The target is the lasso peptide biosynthesis B2 protein from Deinococcus.

Target sequence: LRRRARWLPRLLPDALAALLAVRAGGDPRRPLARWTPAASAPVRLPLDTLEDVVGAAAWLTRLLYPRSWRGACVPRAYATYRALRRRGHPVFFISGVARGGGGVHGHAWVEDDRGGFDAFGEPLNRLRFQEVFRFPAGPEPWASAPPAPAPARPPA

Starting minibinder: MERSESYSERYERRLESLEEIAAMKDDEEAIRELKESLYAVFGPENKRNDAFSLLIALIDNGEGISLEKFVRVLKDVLR

The two are predicted to dock like this:
Amino acid sequence: LRRRARWLPRLLPDALAALLAVRAGGDPRRPLARWTPAASAPVRLPLDTLEDVVGAAAWLTRLLYPRSWRGACVPRAYATYRALRRRGHPVFFISGVARGGGGVHGHAWVEDDRGGFDAFGEPLNRLRFQEVFRFPAGPEPWASAPPAPAPARPPA
Amino acid sequence: MERSESYSERYERRLESLEEIAAMKDDEEAIRELKESLYAVFGPENKRNDAFSLLIALIDNGEGISLEKFVRVLKDVLR
């Protein structure tokens, strides 16, 4: 928790950019494309770093957008997408729908190259929702690049 | 007279509408009807739902999603 708090100031720009994108509305591909760096060698972040970034992004967006609890998934996914892409970690922004509660529910989340990894800690939601949209639309950058076999041994 | 208890009836009619949309051959008409059905299914109370707004923006642009995939997904979800 303390480690996650050190990420809060670093991710504030990402959370603000996400909220601005949500409030602006319009085609979500425009901000997502803006936040996606030009093709470069991907960086595979360690899992504990991913969890800290995701947790901090979730906290910031919840704090800045608390009124819309059920809608908080989009600004949270935007902030996480931006934060990870800026740090070289390739991810997809995904939006999908599911049946539930007598209606249709939408959800947005982020996935990385590990497929089943749910950076938001909601793997059942990923299994429940059927994908409608993902960004980028093309093949995954890590799918055509050499896999990232190197486990972490970061030089701290 | 008897209007307030028809929320579930209204919802079921909208589900039938989505099934009709899935059977349409004209993609432009299907897009238009799909957008109308999303407004009906999510309702005005969901206008502040950011995931709903995202879906509407994607449909409005047409280029962001495969209409065929979206209609298939809605059929599977609502079946």
């Amino acid at each position: 928790l303390r480690r996650r708090a050190r990420w809060l100031p670093r991710l504030l720009p990402d959370a603000l950019a996400a909220l601005l994108a949500v409030r602006a509305g319009g085609d979500p591909r425009r901000p997502l494309a803006r936040w996606t760096p030009a093709a470069s060698a991907p960086v595979r972040l360690p899992l504990d770093t991913l969890e800290d970034v995701v947790g901090a992004a979730a906290w910031l967006t919840r704090l800045l957008y608390p009124r819309s609890w059920r809608g908080a998934c989009v600004p949270r996914a935007y902030a996480t997408y931006r934060a990870l892409r800026r740090r070289g970690h390739p991810v997809f922004f995904i939006s999908g729908v599911a049946r539930g509660g007598g209606g249709v529910h939408g959800h947005a989340w982020v996935e990385d190259d590990r497929g089943g990894f749910d950076a938001f800690g909601e793997p059942l939601n990923r299994l429940r929702f059927q994908e409608v949209f993902r960004f980028p639309a093309g093949p995954e950058p890590w799918a055509s690049a050499p896999p990232a076999p190197a486990p972490a041994r970061p030089p701290a | 007279m008897e209007r307030s208890e028809s929320y579930s009836e209204r919802y079921e009619r909208r589900l039938e509408s989505l099934e009709e949309i899935a059977a349409m051959k004209d993609d432009e008409e299907a897009i238009r009807e799909l957008k109308e059905s999303l407004y009906a299914v999510f309702g005005p109370e969901n206008k502040r739902n950011d995931a709903f707004s995202l879906l509407i923006a994607l449909i409005d642009n047409g280029e962001g999603i495969s209409l065929e995939k979206f209609v298939r997904v809605l059929k599977d979800v609502l079946r």

Every structure and every effect on binding described here is a computational prediction, not a measurement.

The first round combines G62→L, in a binder loop with no steady target contact, and I65→T, in helix 5 against the target's V132 and F133. The predicted consequence for complex formation is a large gain, so this becomes the parent. L62 only grazes the target's R29 and F133, and T65 lets go, while binder R48 and N49 engage the target's loop around R70. The benefit may be indirect, and neither change can be credited alone.

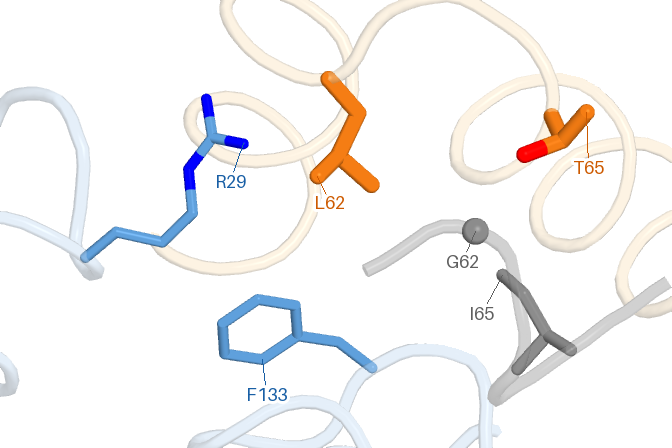
G62→L and I65→T near target R29 and F133, with the old binder overlaid on the new pose, old side chains gray, new ones orange and target residues blue. Here and below, any dashes link polar atoms that lie close in one sampled model; the discussion ignores those that don't recur across predictions.

Next come K47→W, in helix 3 where the lysine brushes target R70, and N61→M, in helix 4 where the asparagine touches target D27 and makes a backbone hydrogen bond to R29. The variant is expected to bind far less well than the parent. It cannot be placed reliably, though greasy side chains may suit these charged neighbours poorly.

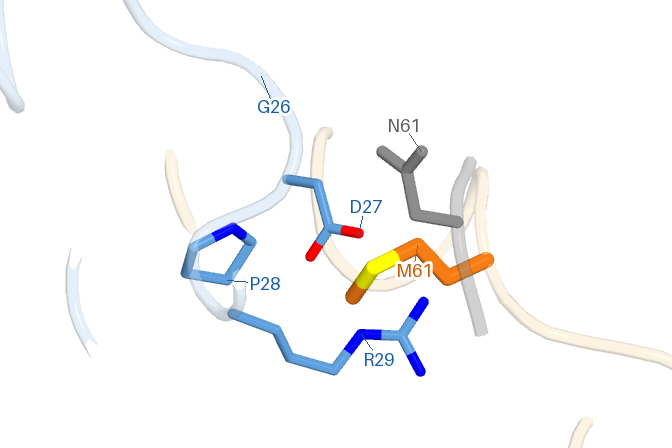
N61→M beside target G26, D27, P28 and R29.

L54→I alters a helix 4 residue nestled against target P28, V74 and F93, while L74→F alters a helix 5 residue with no steady contact. The computed verdict is strongly detrimental. The binding mode becomes uncertain; either isoleucine's branching near the backbone or the added ring could be responsible.

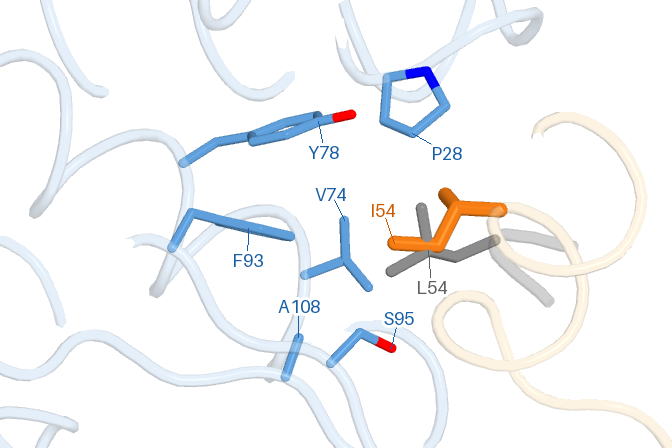
L54→I among target P28, V74 and F93.

Y11→R replaces a helix 1 tyrosine that has no lasting target contact in the parent. The predicted effect is a gain, and the change is kept. R11 lies near target R99, a like charge, which hardly explains it. More plausibly the binder settles differently: its Y7 now hydrogen-bonds to R99, its V41 pairs backbones with target V104, and its F42 reaches target V97, although R48 releases the target.

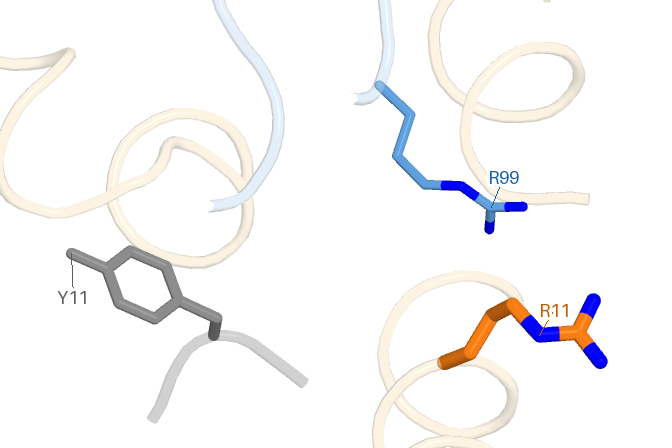
Y11→R near target R99, with the old binder overlaid on the new pose.

R14→H changes another helix 1 residue without a steady partner. Binding is expected to fall far short of the parent's. H14 skims target G102, and binder G43 and N46 lose their hydrogen bonds to the backbone of target V104, suggesting that the arginine supports this region indirectly.

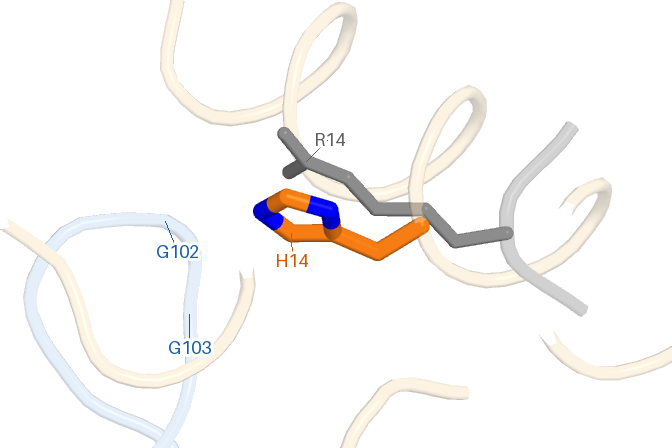
R14→H near target G102 and G103.

A51→G and L54→S trim helix 4, where the alanine rests on target G106 and H107 and the leucine on P28, V74 and F93. The modelled verdict is heavily unfavorable. No dependable pose emerges, but stripping nonpolar surface and putting glycine in a helix could both be costly.

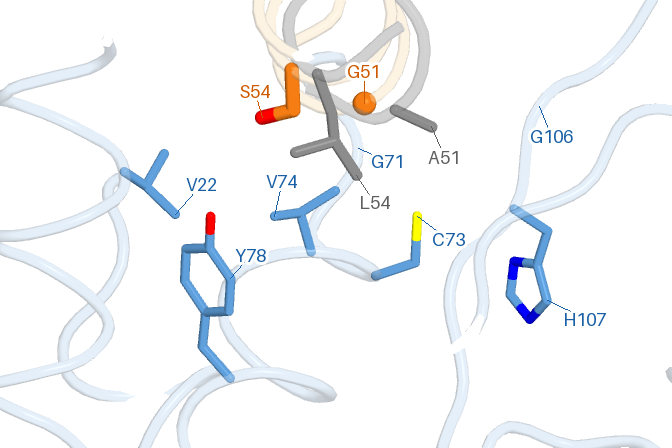
A51→G and L54→S near target V74, G106 and H107.

In helix 5, K69→E reverses a charge that pairs with target E131 and lies against V132, and V77→F enlarges a valine touching target V97, A98, R99 and Q130. A large loss of binding is predicted. F77 keeps those neighbours and adds V104, but E69 disengages, presumably repelled by E131. The hydrogen bonds from binder Y7 and G43 also disappear.

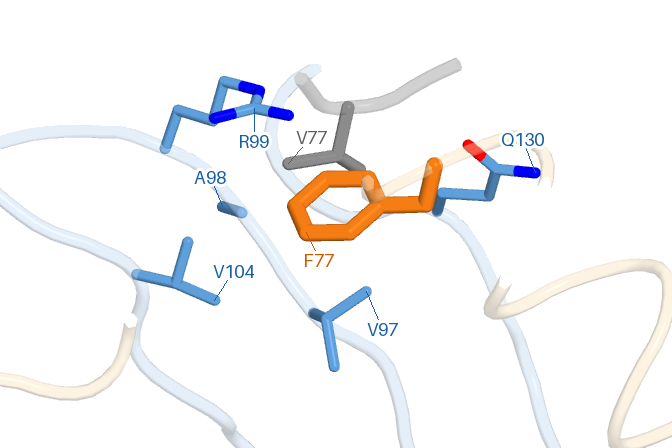
V77→F among target V97, A98, R99, V104 and Q130.

Y7→F removes the hydroxyl that bonds to target R99, and N46→L replaces a helix 3 amide that bonds to the backbone of target V104 and touches H105. The pair is expected to leave binding far weaker. F7 merely brushes target G101 and G102, L46 detaches, and binder V41 loses its backbone pairing. Neither new side chain can hydrogen-bond, which is the likely problem.

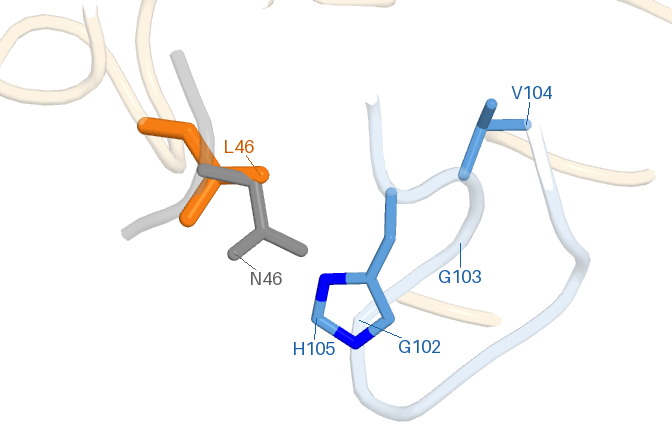
N46→L beside target G103, V104 and H105.

N61→M, at the contact with target D27, now accompanies V77→S, in the site lined by target V97, A98, R99 and Q130. The prediction is strongly adverse. There is no trustworthy pose to inspect; serine may underfill the valine's site, but methionine could equally be at fault.

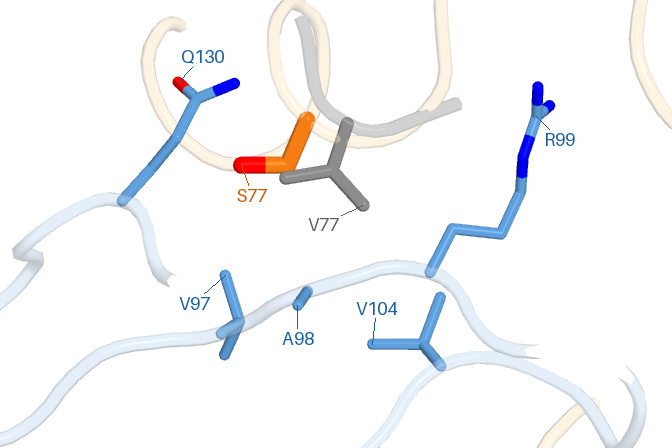
V77→S near target V97, A98, R99 and Q130, with the variant overlaid on the earlier design's pose.

R48→K changes a helix 3 residue now free of the target, and L54→H revisits the contact with target P28, V74 and F93. The computed consequence is a gain, giving a new parent with both changes. K48 stays free, while H54 keeps the leucine's neighbours and adds a hydrogen bond to target S95. A ring offering both packing surface and a polar nitrogen probably suits this site, though its contribution is not isolated.

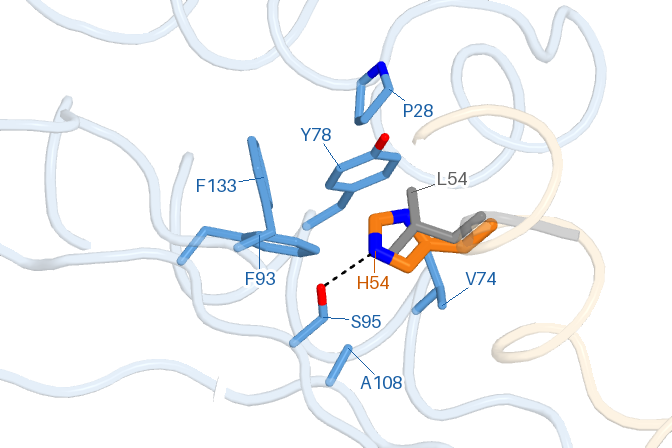
L54→H among target P28, V74, F93 and S95.

N61→A shortens the residue that touches target D27 and makes a backbone hydrogen bond to R29. The variant is expected to trail the parent by a wide margin. A61 preserves both interactions, so local contacts do not explain the result. Farther off, binder V41 and G43 lose their backbone bonds to target V104.

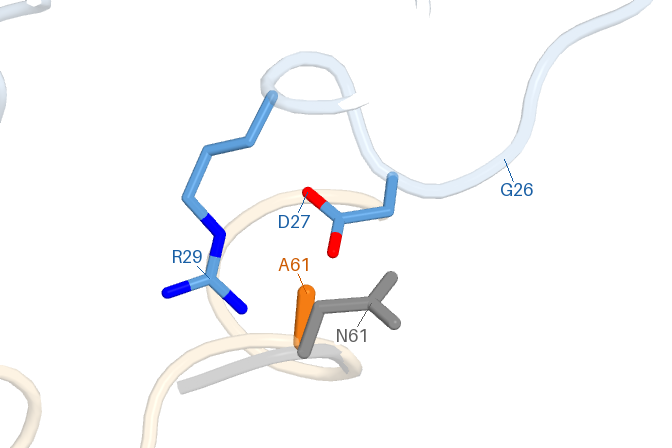
N61→A beside target G26, D27 and R29.

K69→F replaces the lysine that bridges to target E131 and leans on V132. The modelled effect is severely detrimental. F69 retains V132 and reaches target P141 and W142, but the salt bridge goes, as does binder V41's backbone pairing. Extra hydrophobic contact apparently cannot replace the charge.

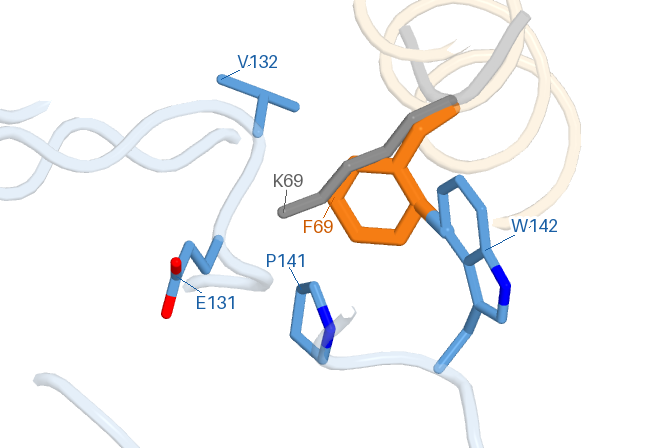
K69→F near target E131, V132, P141 and W142.

Y7→W swaps out the hydrogen-bond partner of target R99, and V41→F enlarges the helix 2 residue that touches and pairs backbones with target V104. The predicted result is a loss. F41 maintains both interactions, whereas W7 lies against target G103 without the R99 bond, making the tryptophan the likelier cause.

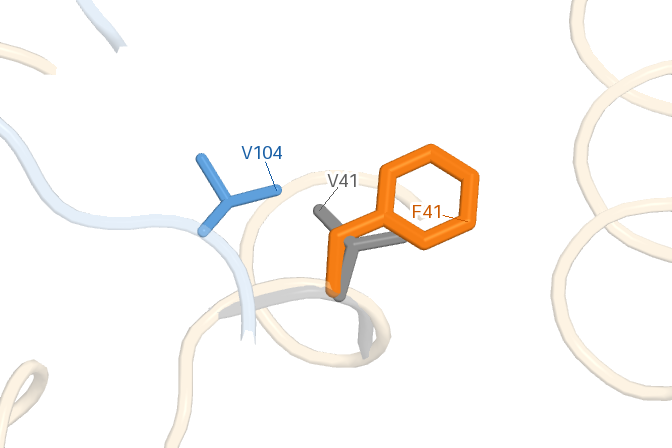
V41→F beside target V104.

P44→Q changes a helix 3 proline that grazes target G102, and K69→Y replaces the partner of target E131 and V132. Binding is expected to be much poorer than the parent's. The binder shifts, Q44 makes no steady contact, Y69 meets only target W142, and binder V41 leaves target V104. This again fits a need for positive charge at 69, though losing the proline may contribute.

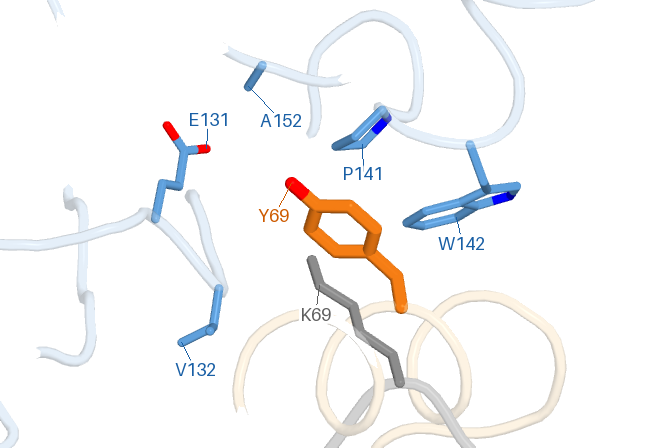
K69→Y near target E131, V132 and W142.

A51→P alters the helix 4 contact with target G106, and F70→Y the helix 5 contact with target V132. The computed verdict is strongly negative. The complex is too uncertain to read, but proline could distort the helix, and the added hydroxyl may lack a partner.

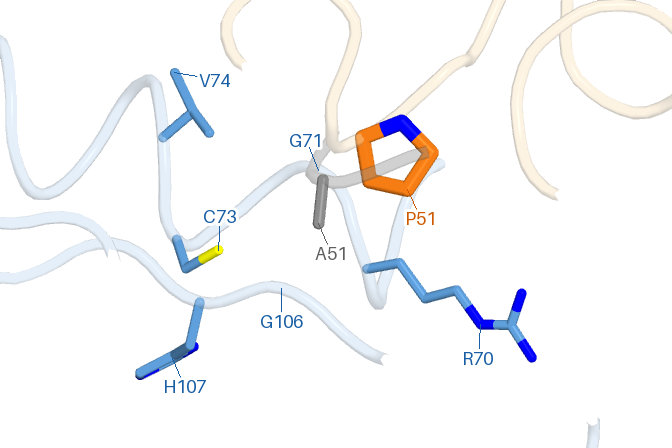
A51→P near target V74, G106 and H107.

N49→Y changes a loop residue resting on target G71, and F70→I the ring against target V132. The predicted consequence is a large loss. Y49 adds contact with target R70 and I70 still touches V132, while binder A57 leaves target G26. These modest differences do not explain so large a drop.

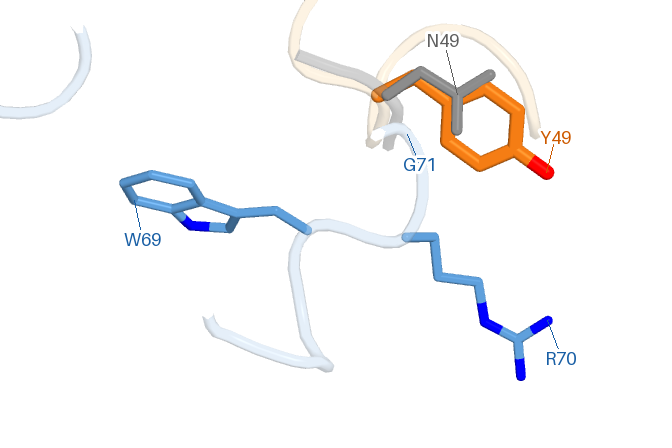
N49→Y beside target W69, R70 and G71.

The best design carries Y11→R, R48→K, L54→H, G62→L and I65→T, and is predicted to bind far better than the start, with a confidently modelled interface.

Final sequence: MERSESYSERRERRLESLEEIAAMKDDEEAIRELKESLYAVFGPENKKNDAFSHLIALIDNLEGTSLEKFVRVLKDVLR

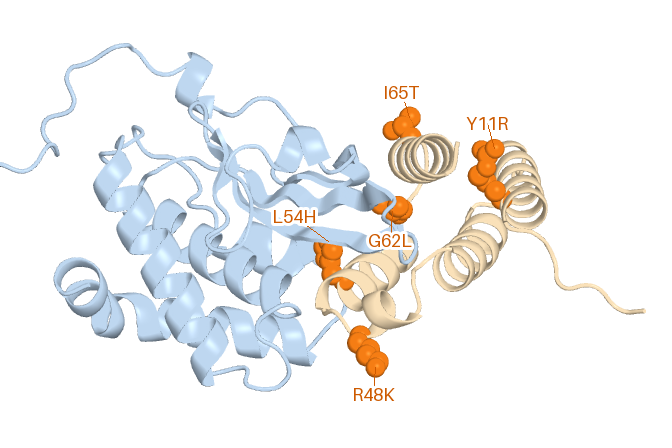
The final complex, with the target pale blue, the binder pale orange and side chains that differ from the start as orange spheres.

The predictions favor a binder that grips the target's V104 through the backbones of V41 and G43 and the amide of N46; losses there recur in poorer variants. In helix 4, they favor a small alanine at 51 against target G106, histidine at 54 between the target's nonpolar patch and S95, leucine at 58 against target P28 and F133, and asparagine at 61 beside target D27. Helix 5 does best with lysine at 69 for target E131 and nonpolar F70, V73 and V77 along the target's strands, while Y7 offers a hydroxyl to target R99. Arginines at 11 and 14 and the L62/T65 pair seem to help indirectly.

The predictions discourage removing the charge at 69, shrinking 61 to alanine and, on the evidence of paired changes, putting glycine or proline at 51 or trading hydrogen-bonding side chains for hydrophobic bulk.